Biochemist: The site on this DUF6858 family protein from Acidithiobacillaceae mixes greasy helical surface with acidic side chains and polar loops. How does a nanobody cover the hydrocarbon without stranding the polar groups away from water?

The target is MQQKTINEKFPIYYQEIMKGSTPYRNITEIVDALKAVLVKNPSSQIIAVFDLHDHVQQRGGKIADGILGAQTLLFCVANAIPHADIVALRPRSIGVTEFGDRFVLNFLEAPAQPVTDIMLALVEAVA

The starting nanobody is QVQLVESGGGLVQPGRSLRLSCAASGYTSAFLAMAWYRQAPGKQRELVASILISGRAYYADSVKGRFTISRDNGKNTVYLQMNSLKPEDTAVYYCNVAGSDYWGQGTQVTVSS

Modelled complex:
């Protein structure tokens, strides 16, 4: 698992997974694997899978060459709204991008380390 | 229902060691991540260390090099080895399933002459 900084301020974690090193053949299969791991964790709930690639295509947008798919897995790690700040921080999302030869999984670092830890563990489970 | 039980706290002199344990029950799968927090009187609860199901660990700067978090996934138990204890480590230590409302009752650690 690697970390990099976007616009000099916003850290993301990312993982490349070569298709030859994993049983997942397409974006649907690896997203389904992430969902399977997440549903076994208490207090975690899947909210949605958003097909960003399909959304951009339907709007006539441009997609970089080599990107075959892009999906966002949205989920919650807790079942409470203790204060307003939480609404800016949740739900959490993991991005999945499919290329011809690999997947890229990434997410923004959460302000709370335990939330980042859950997201790290999810990516590690499918890598 | 998940229950977390911390143990191993006590009164010790500065420079000594303690080992905390947290046993989870009521759940059969290993948790994706577990954490230790502490709260001193009049202060906010703060993260001490966390550990992923893979064994990868993260530490607060104030405890790096002195504390070690570990886990036994087969027993759903997480440990905190606390070496070179200082008076500022005095707190109630809580175990938590990361990102959840599952908390233990806490175990008191007091570091005093």
């Amino acid at each position: 698992m690697q970390q990099k900084t976007i616009n000099e301020k916003f850290p993301i974690y990312y993982q490349e997974i070569m298709k030859g090193s994993t049983p997942y053949r397409n974006i649907t299969e690896i997203v389904d694997a992430l969902k399977a791991v997440l549903v076994k964790n208490p207090s975690s709930q899947i909210i949605a899978v958003f097909d960003l690639h399909d959304h951009v295509q339907q709007r006539g947008g441009k997609i970089a060459d080599g990107i075959l798919g892009a999906q966002t897995l949205l989920f919650c790690v807790a079942n409470a709204i203790p204060h307003a700040d939480i609404v800016a921080l949740r739900p959490r999302s993991i991005g999945v991008t499919e290329f011809g030869d690999r997947f890229v999984l990434n997410f923004l670092e959460a302000p709370a380390q335990p939330v980042t830890d859950i997201m790290l563990a999810l990516v590690e489970a499918v890598a | 229902q998940v229950q977390l039980v911390e143990s191993g706290g006590g009164l010790v002199q500065p420079g000594r060691s303690l080992r905390l344990s947290c046993a989870a029950s009521g759940y059969t799968s290993a948790f994706l991540a577990m954490a230790w927090y502490r709260q001193a009187p009049g202060k906010q609860r703060e993260l001490v260390a966390s550990i992923l199901i893979s064994g990868r660990a993260y530490y607060a700067d104030s405890v790096k090099g002195r504390f070690t978090i570990s886990r036994d996934n087969g027993k759903n138990t997480v440990y905190l080895q606390m070496n070179s204890l200082k008076p500022e480590d005095t707190a109630v230590y809580y175990c938590n399933v990361a990102g959840s409302d599952y908390w233990g009752q806490g175990t008191q650690v007091t570091v005093s002459s």

Structural biologist: We can follow that step by step, comparing each variant with the incumbent, the best design so far. All structures and effects here come from computation, not from experiment. Numbering runs sequentially along each chain, without an antibody numbering scheme.

Biochemist: What about serine in place of the binder's Tyr58 in CDR2, with tryptophan in place of Ala98 in CDR3?

Structural biologist: That is expected to hurt badly. Tyr58 lies against the target's Gln113 and Leu120, and Ala98 against Pro114 and Ile118, but the variant has no reliable placement. Losing a ring may leave a gap, or adding one may crowd the helix. The pair doesn't separate these possibilities.

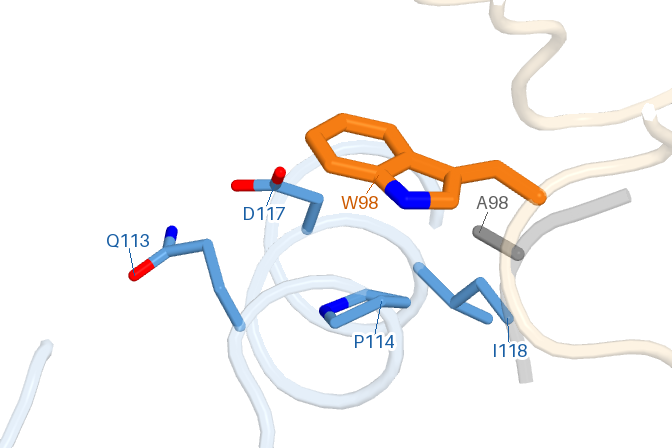
Tryptophan in place of Ala98 near Pro114 and Ile118, with the old side chain gray, the new one orange and target residues blue. Here and below, any dashes link polar atoms that lie close in one sampled model; the discussion ignores those that don't recur across predictions.

Biochemist: And glutamate in place of Leu32, in CDR1?

Structural biologist: A large predicted loss. The leucine nestles among the target's Val37, Asn41, Ala121 and Leu122, and with glutamate the model finds no convincing complex. Burying a carboxylate in this mostly nonpolar patch probably costs too much.

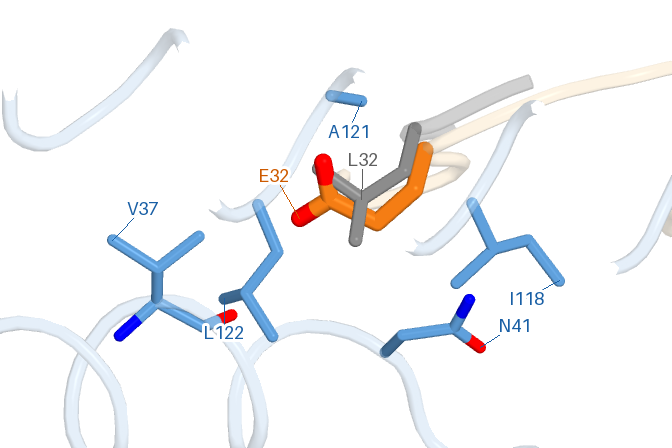
Glutamate in place of Leu32, with the target's Val37, Asn41, Ala121 and Leu122.

Biochemist: Asparagine in place of Ser50, in CDR2?

Structural biologist: The design is far less likely to bind, by the model. Ser50 hydrogen-bonds to the target's Asp117, while the asparagine variant cannot be positioned with confidence. An amide can also donate hydrogen bonds, so I suspect its size or geometry.

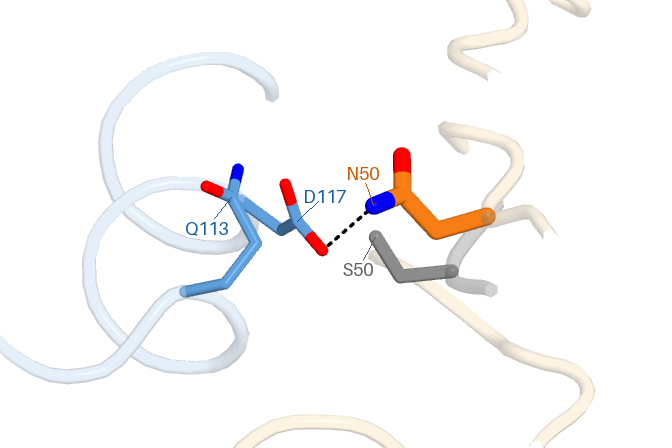
Asparagine in place of Ser50, beside the target's Gln113 and Asp117.

Biochemist: Isoleucine in place of Leu52, in the same loop?

Structural biologist: The modelled interaction gets stronger. Isoleucine keeps leucine's contacts with the target's Asp117 and Leu120 and adds Ala121, although the binder's Leu32 slips off Val37. Branching nearer the backbone may suit this helix face. Ile52 joins the incumbent.

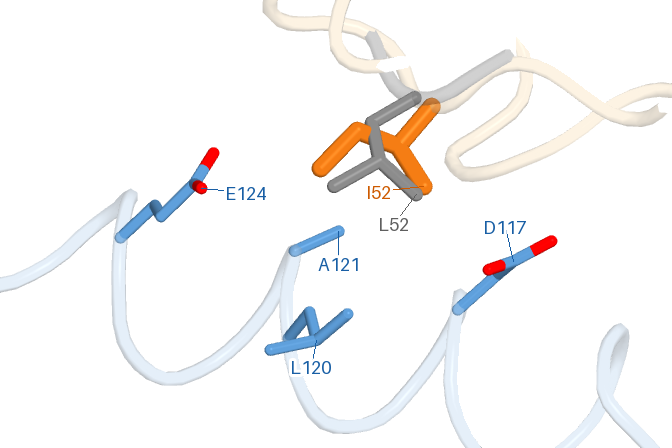
Isoleucine in place of Leu52, with the target's Asp117, Leu120 and Ala121.

Biochemist: What of threonine in place of both Gly99 and Ser100, in CDR3?

Structural biologist: That is expected to enhance affinity. Gly99 only grazes the target. Thr99 hydrogen-bonds to Ser43 through both backbone and side chain, bonds to the backbone of Val77, and rests against Val77, Pro114 and Val115. A hydroxyl beside a methyl seems well matched to this half-polar niche.

Thr100, like the serine, only skims the surface. Elsewhere, the binder's Leu32 regains Val37 and adds Ile118, while its Tyr102 leaves Pro42. The contacts point to Thr99, but this step cannot divide the credit. Both threonines carry forward.

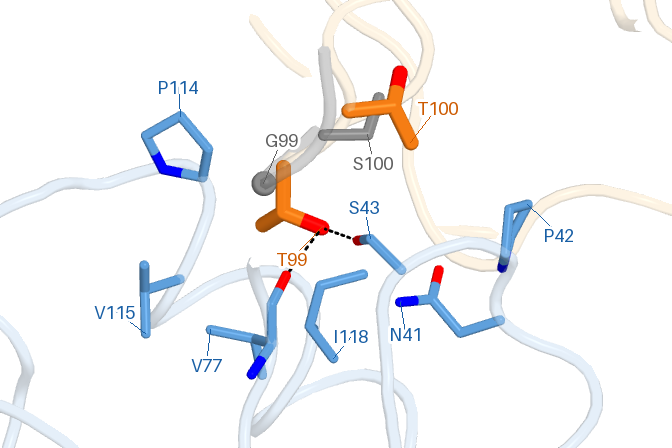
Threonine in place of Gly99 and Ser100, near the target's Pro42, Ser43, Val77 and Pro114.

Biochemist: Suppose we have leucine in place of Ile52 and glycine in place of Thr99.

Structural biologist: The modelled interaction gets much weaker. Leucine here touches the same target residues as isoleucine, whereas glycine gives up the hydrogen bonds to Ser43 and Val77. The binder's Leu32, Ala33 and Tyr58 gain contacts, and Arg56 loses Leu120. Position 99 looks the likelier cause, though both changed. The incumbent keeps Ile52 and Thr99.

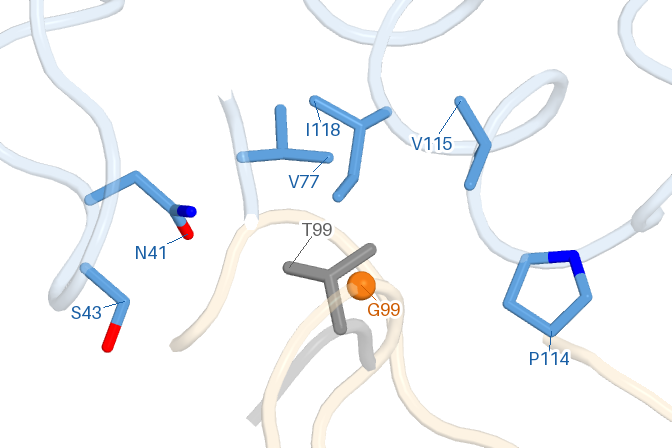
Glycine in place of Thr99, with the target's Ser43, Val77, Pro114 and Val115.

Biochemist: Tyrosine in place of Ser50, with glutamate in place of Arg56, both in CDR2?

Structural biologist: Predicted affinity falls sharply. In the incumbent, Ser50 bonds to the target's Asp117, and Arg56 lies along Leu120 and forms a salt bridge with Glu124. The variant has no dependable binding arrangement. Crowding by the ring or repulsion between glutamates could each be responsible.

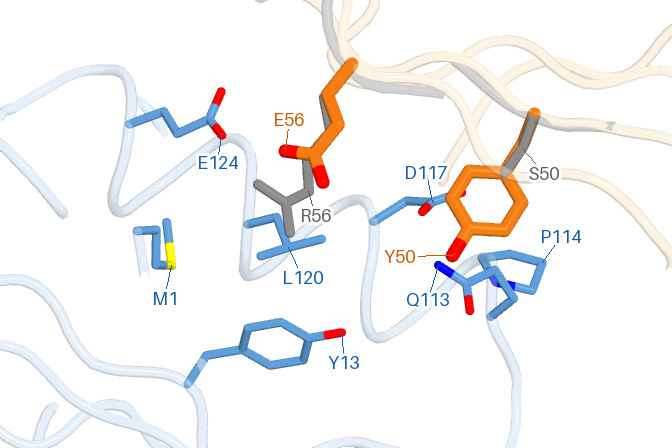
Tyrosine in place of Ser50 and glutamate in place of Arg56, laid onto the earlier design's pose near Asp117, Leu120 and Glu124.

Biochemist: Asparagine in place of Ser50, now with glutamine in place of Thr99?

Structural biologist: This is expected to hurt greatly. The pair replaces the hydroxyls that meet the target's Asp117 and Ser43, and no trustworthy complex emerges. Asn50 alone already gives a large predicted loss, so we learn little about glutamine.

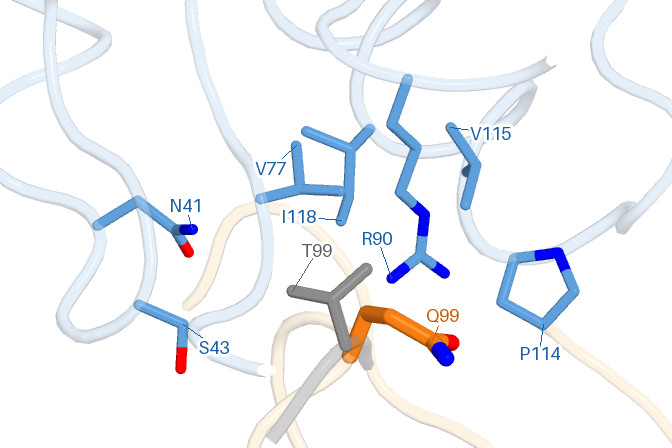
Glutamine in place of Thr99, near the target's Ser43, Val77 and Pro114.

Biochemist: How about asparagine in place of Leu32 and tyrosine in place of Thr99?

Structural biologist: By the model, binding becomes much less likely. Leu32 covers the target's Val37, Asn41, Ile118 and Ala121, and Thr99 fits between Ser43 and Pro114, but the variant's position is unresolved. An amide may suit the greasy patch poorly, and tyrosine may overfill threonine's niche. Neither is isolated.

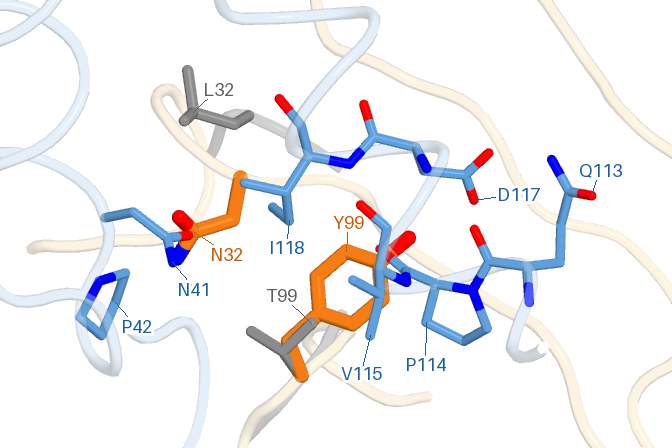
Asparagine in place of Leu32 and tyrosine in place of Thr99, laid onto the earlier design's pose near Asn41, Pro114 and Ile118.

Biochemist: Valine in place of Ser50, with glutamine in place of Thr99?

Structural biologist: The predicted loss is severe, and the model cannot settle on a complex. Valine has no hydroxyl to offer the target's Asp117, and glutamine may be too long to reproduce threonine's bonds to Ser43 and Val77. Either could matter.

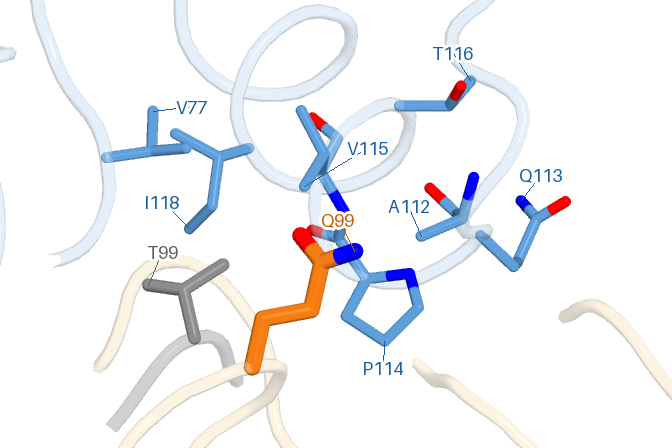
Glutamine in place of Thr99, laid onto the earlier design's pose near Val77, Pro114 and Val115.

Biochemist: Alanine in place of Ser54, in CDR2?

Structural biologist: That is expected to reduce affinity. Serine hydrogen-bonds to the target's Glu124, which alanine merely brushes. The substitution removes only the hydroxyl, so that bond probably contributes.

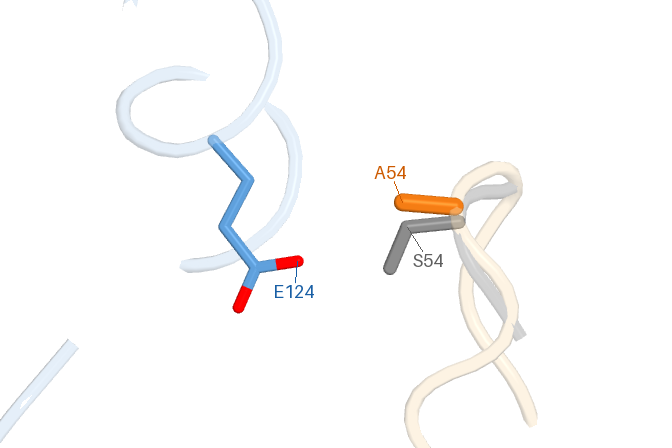
Alanine in place of Ser54, beside the target's Glu124.

Biochemist: And aspartate in place of Ser54?

Structural biologist: The modelled interaction weakens drastically, more than with alanine, and no credible placement remains. Aspartate presumably both forfeits the hydrogen bond and sets a negative charge against the target's Glu124.

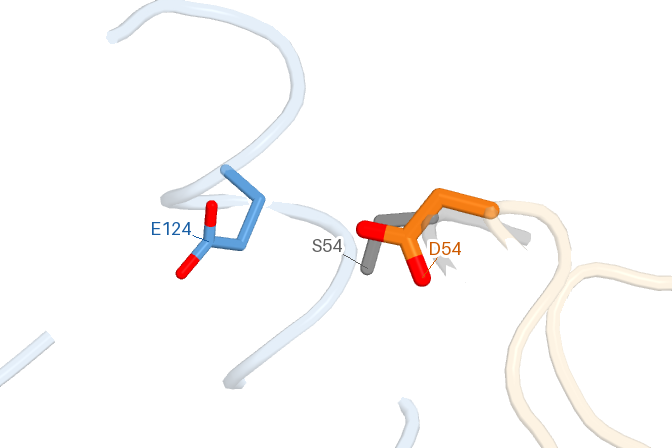
Aspartate in place of Ser54, with the target's Glu124.

Biochemist: Tyrosine in place of Arg56?

Structural biologist: The design is less likely to bind, by the model. Tyrosine preserves the contact with the target's Leu120 but loses the salt bridge to Glu124, and the binder's Tyr102 returning to Pro42 doesn't compensate. The positive charge appears useful here.

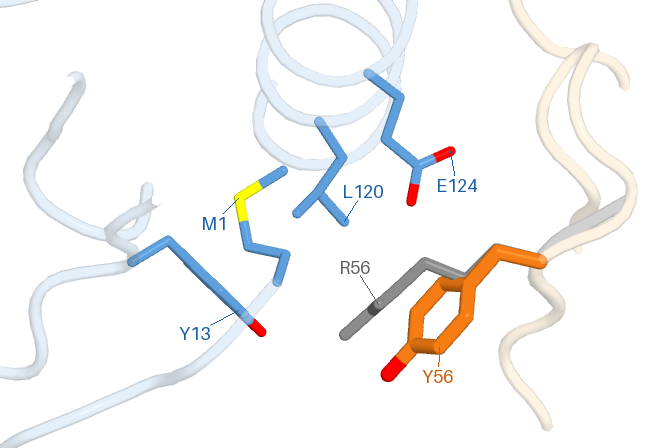
Tyrosine in place of Arg56, near the target's Leu120 and Glu124.

Biochemist: What does lysine in place of Ser50 do?

Structural biologist: It is expected to hurt a great deal. Serine's bond to the target's Asp117 gives way to an uncertain complex, even though lysine carries the complementary charge. As with asparagine, I infer there is too little room.

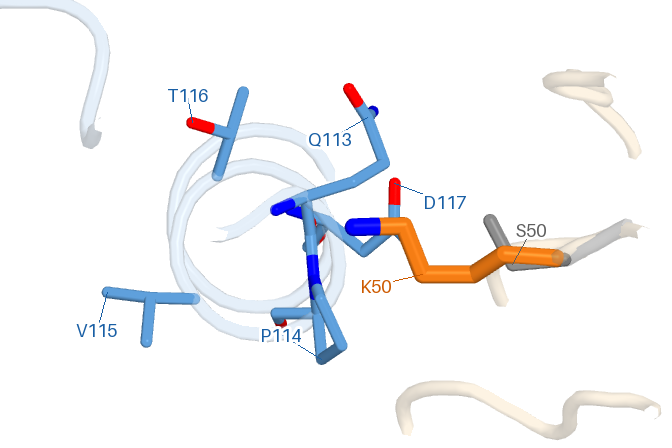
Lysine in place of Ser50, laid onto the earlier design's pose near Gln113, Pro114 and Asp117.

Biochemist: Tryptophan in place of Tyr102, in CDR3?

Structural biologist: A predicted gain. Tyr102 has no consistent contact in the incumbent, whereas tryptophan settles against the target's Pro42. Proline rings pair well with aromatic faces, and the broader indole probably reaches this one more easily. Trp102 is kept.

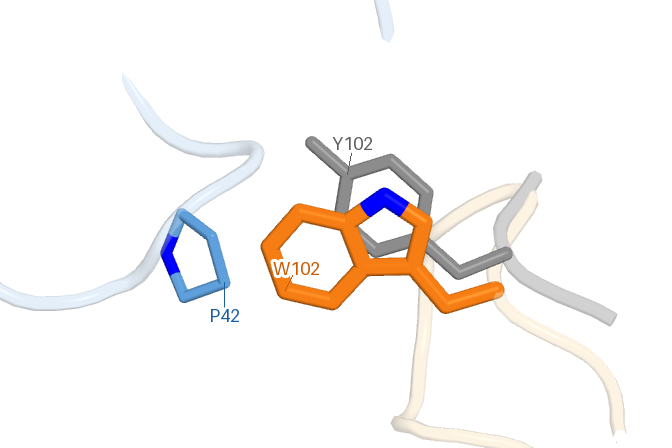
Tryptophan in place of Tyr102, with the target's Pro42.

Biochemist: With Trp102 present, what about lysine in place of Ser50?

Structural biologist: Expected affinity again drops steeply, with no reliable arrangement to replace the one where serine meets the target's Asp117. The added contact at Pro42 apparently cannot offset a poor fit here.

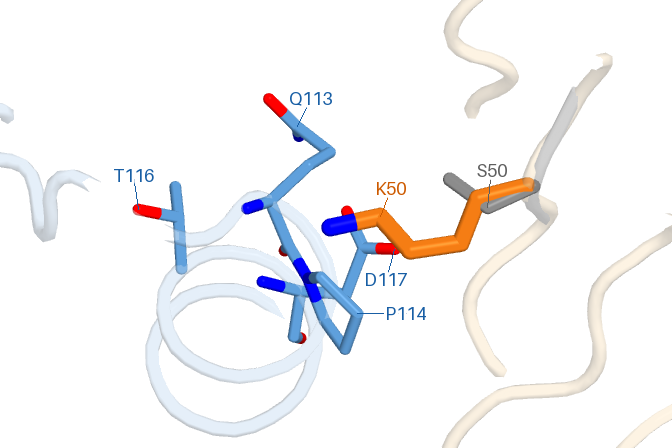
Lysine in place of Ser50, laid onto the earlier design's pose beside Gln113 and Asp117.

Biochemist: And aspartate in place of Ser54 on this incumbent?

Structural biologist: That remains a large predicted loss. The variant again lacks a convincing placement, consistent with repulsion where serine bonds to the target's Glu124.

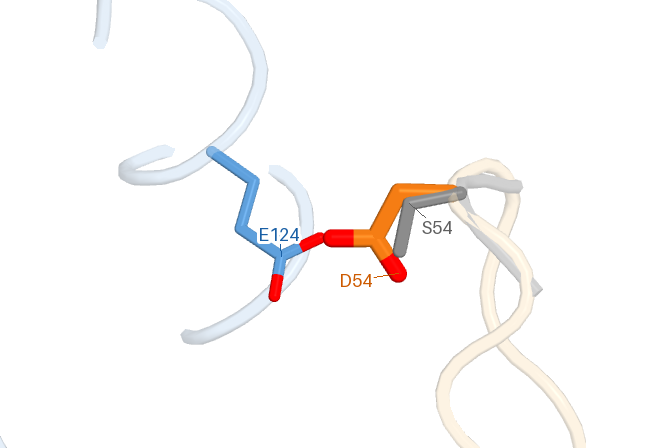
Aspartate in place of Ser54, near the target's Glu124.

Biochemist: Glycine in place of Thr99, by itself?

Structural biologist: The modelled interaction gets weaker. The hydrogen bonds to the target's Ser43 disappear, along with the close fit against Val77, Pro114 and Val115. Contact with Ile118 shifts from the binder's Leu32 to Ala98. This isolates a contribution from Thr99, which stays.

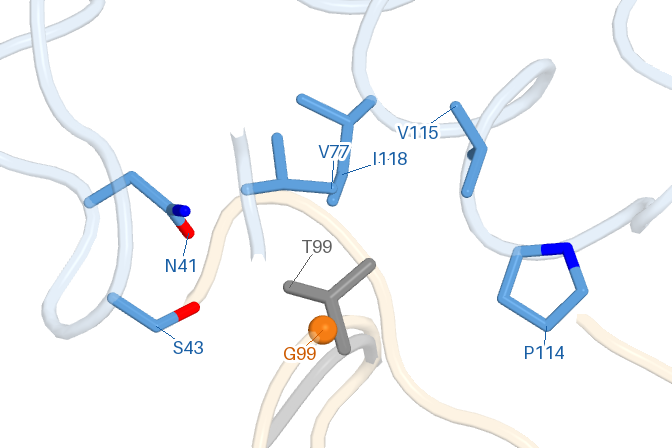
Glycine in place of Thr99, among the target's Ser43, Val77, Val115 and Ile118.

Biochemist: Which design comes out best overall?

Structural biologist: The one carrying Ile52, Thr99, Thr100 and Trp102. It is far more likely to bind than the start, by the model, and its interface is predicted with confidence.

Its sequence is QVQLVESGGGLVQPGRSLRLSCAASGYTSAFLAMAWYRQAPGKQRELVASIIISGRAYYADSVKGRFTISRDNGKNTVYLQMNSLKPEDTAVYYCNVATTDWWGQGTQVTVSS

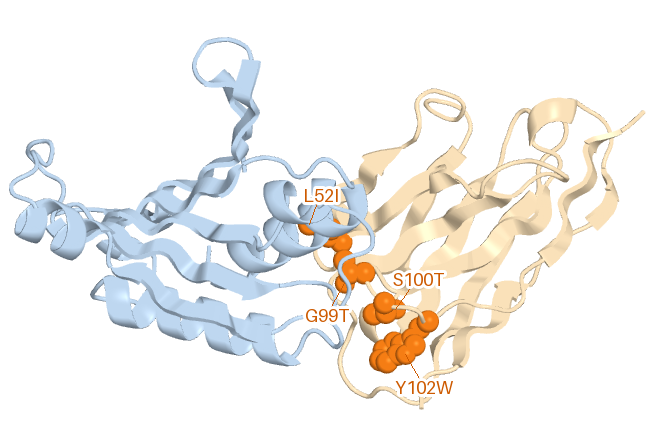
The final complex, with the target pale blue, the binder pale orange and side chains that differ from the start as orange spheres.

Biochemist: So what does this target want from a binder?

Structural biologist: The predictions favor hydrocarbon on its helices: Leu32 against the target's Val37, Ile118 and Ala121, and Ile52 against Leu120 and Ala121. They favor small hydroxyl-bearing residues at the polar spots, with Ser50 for Asp117, Ser54 for Glu124 and Thr99 for Ser43 and the nonpolar surface beside it. Tryptophan at 102 suits Pro42. Arginine is preferred over tyrosine at 56, although the final model shows it against Leu120 without the salt bridge.

The binder's Tyr27, Leu47, Tyr58, Ala98 and Thr100 also make contact, but their separate contributions are untested. The predictions argue against acidic residues at 32 or 54, larger side chains at 50, and stripping 54 or 99 of its hydroxyl-bearing side chain.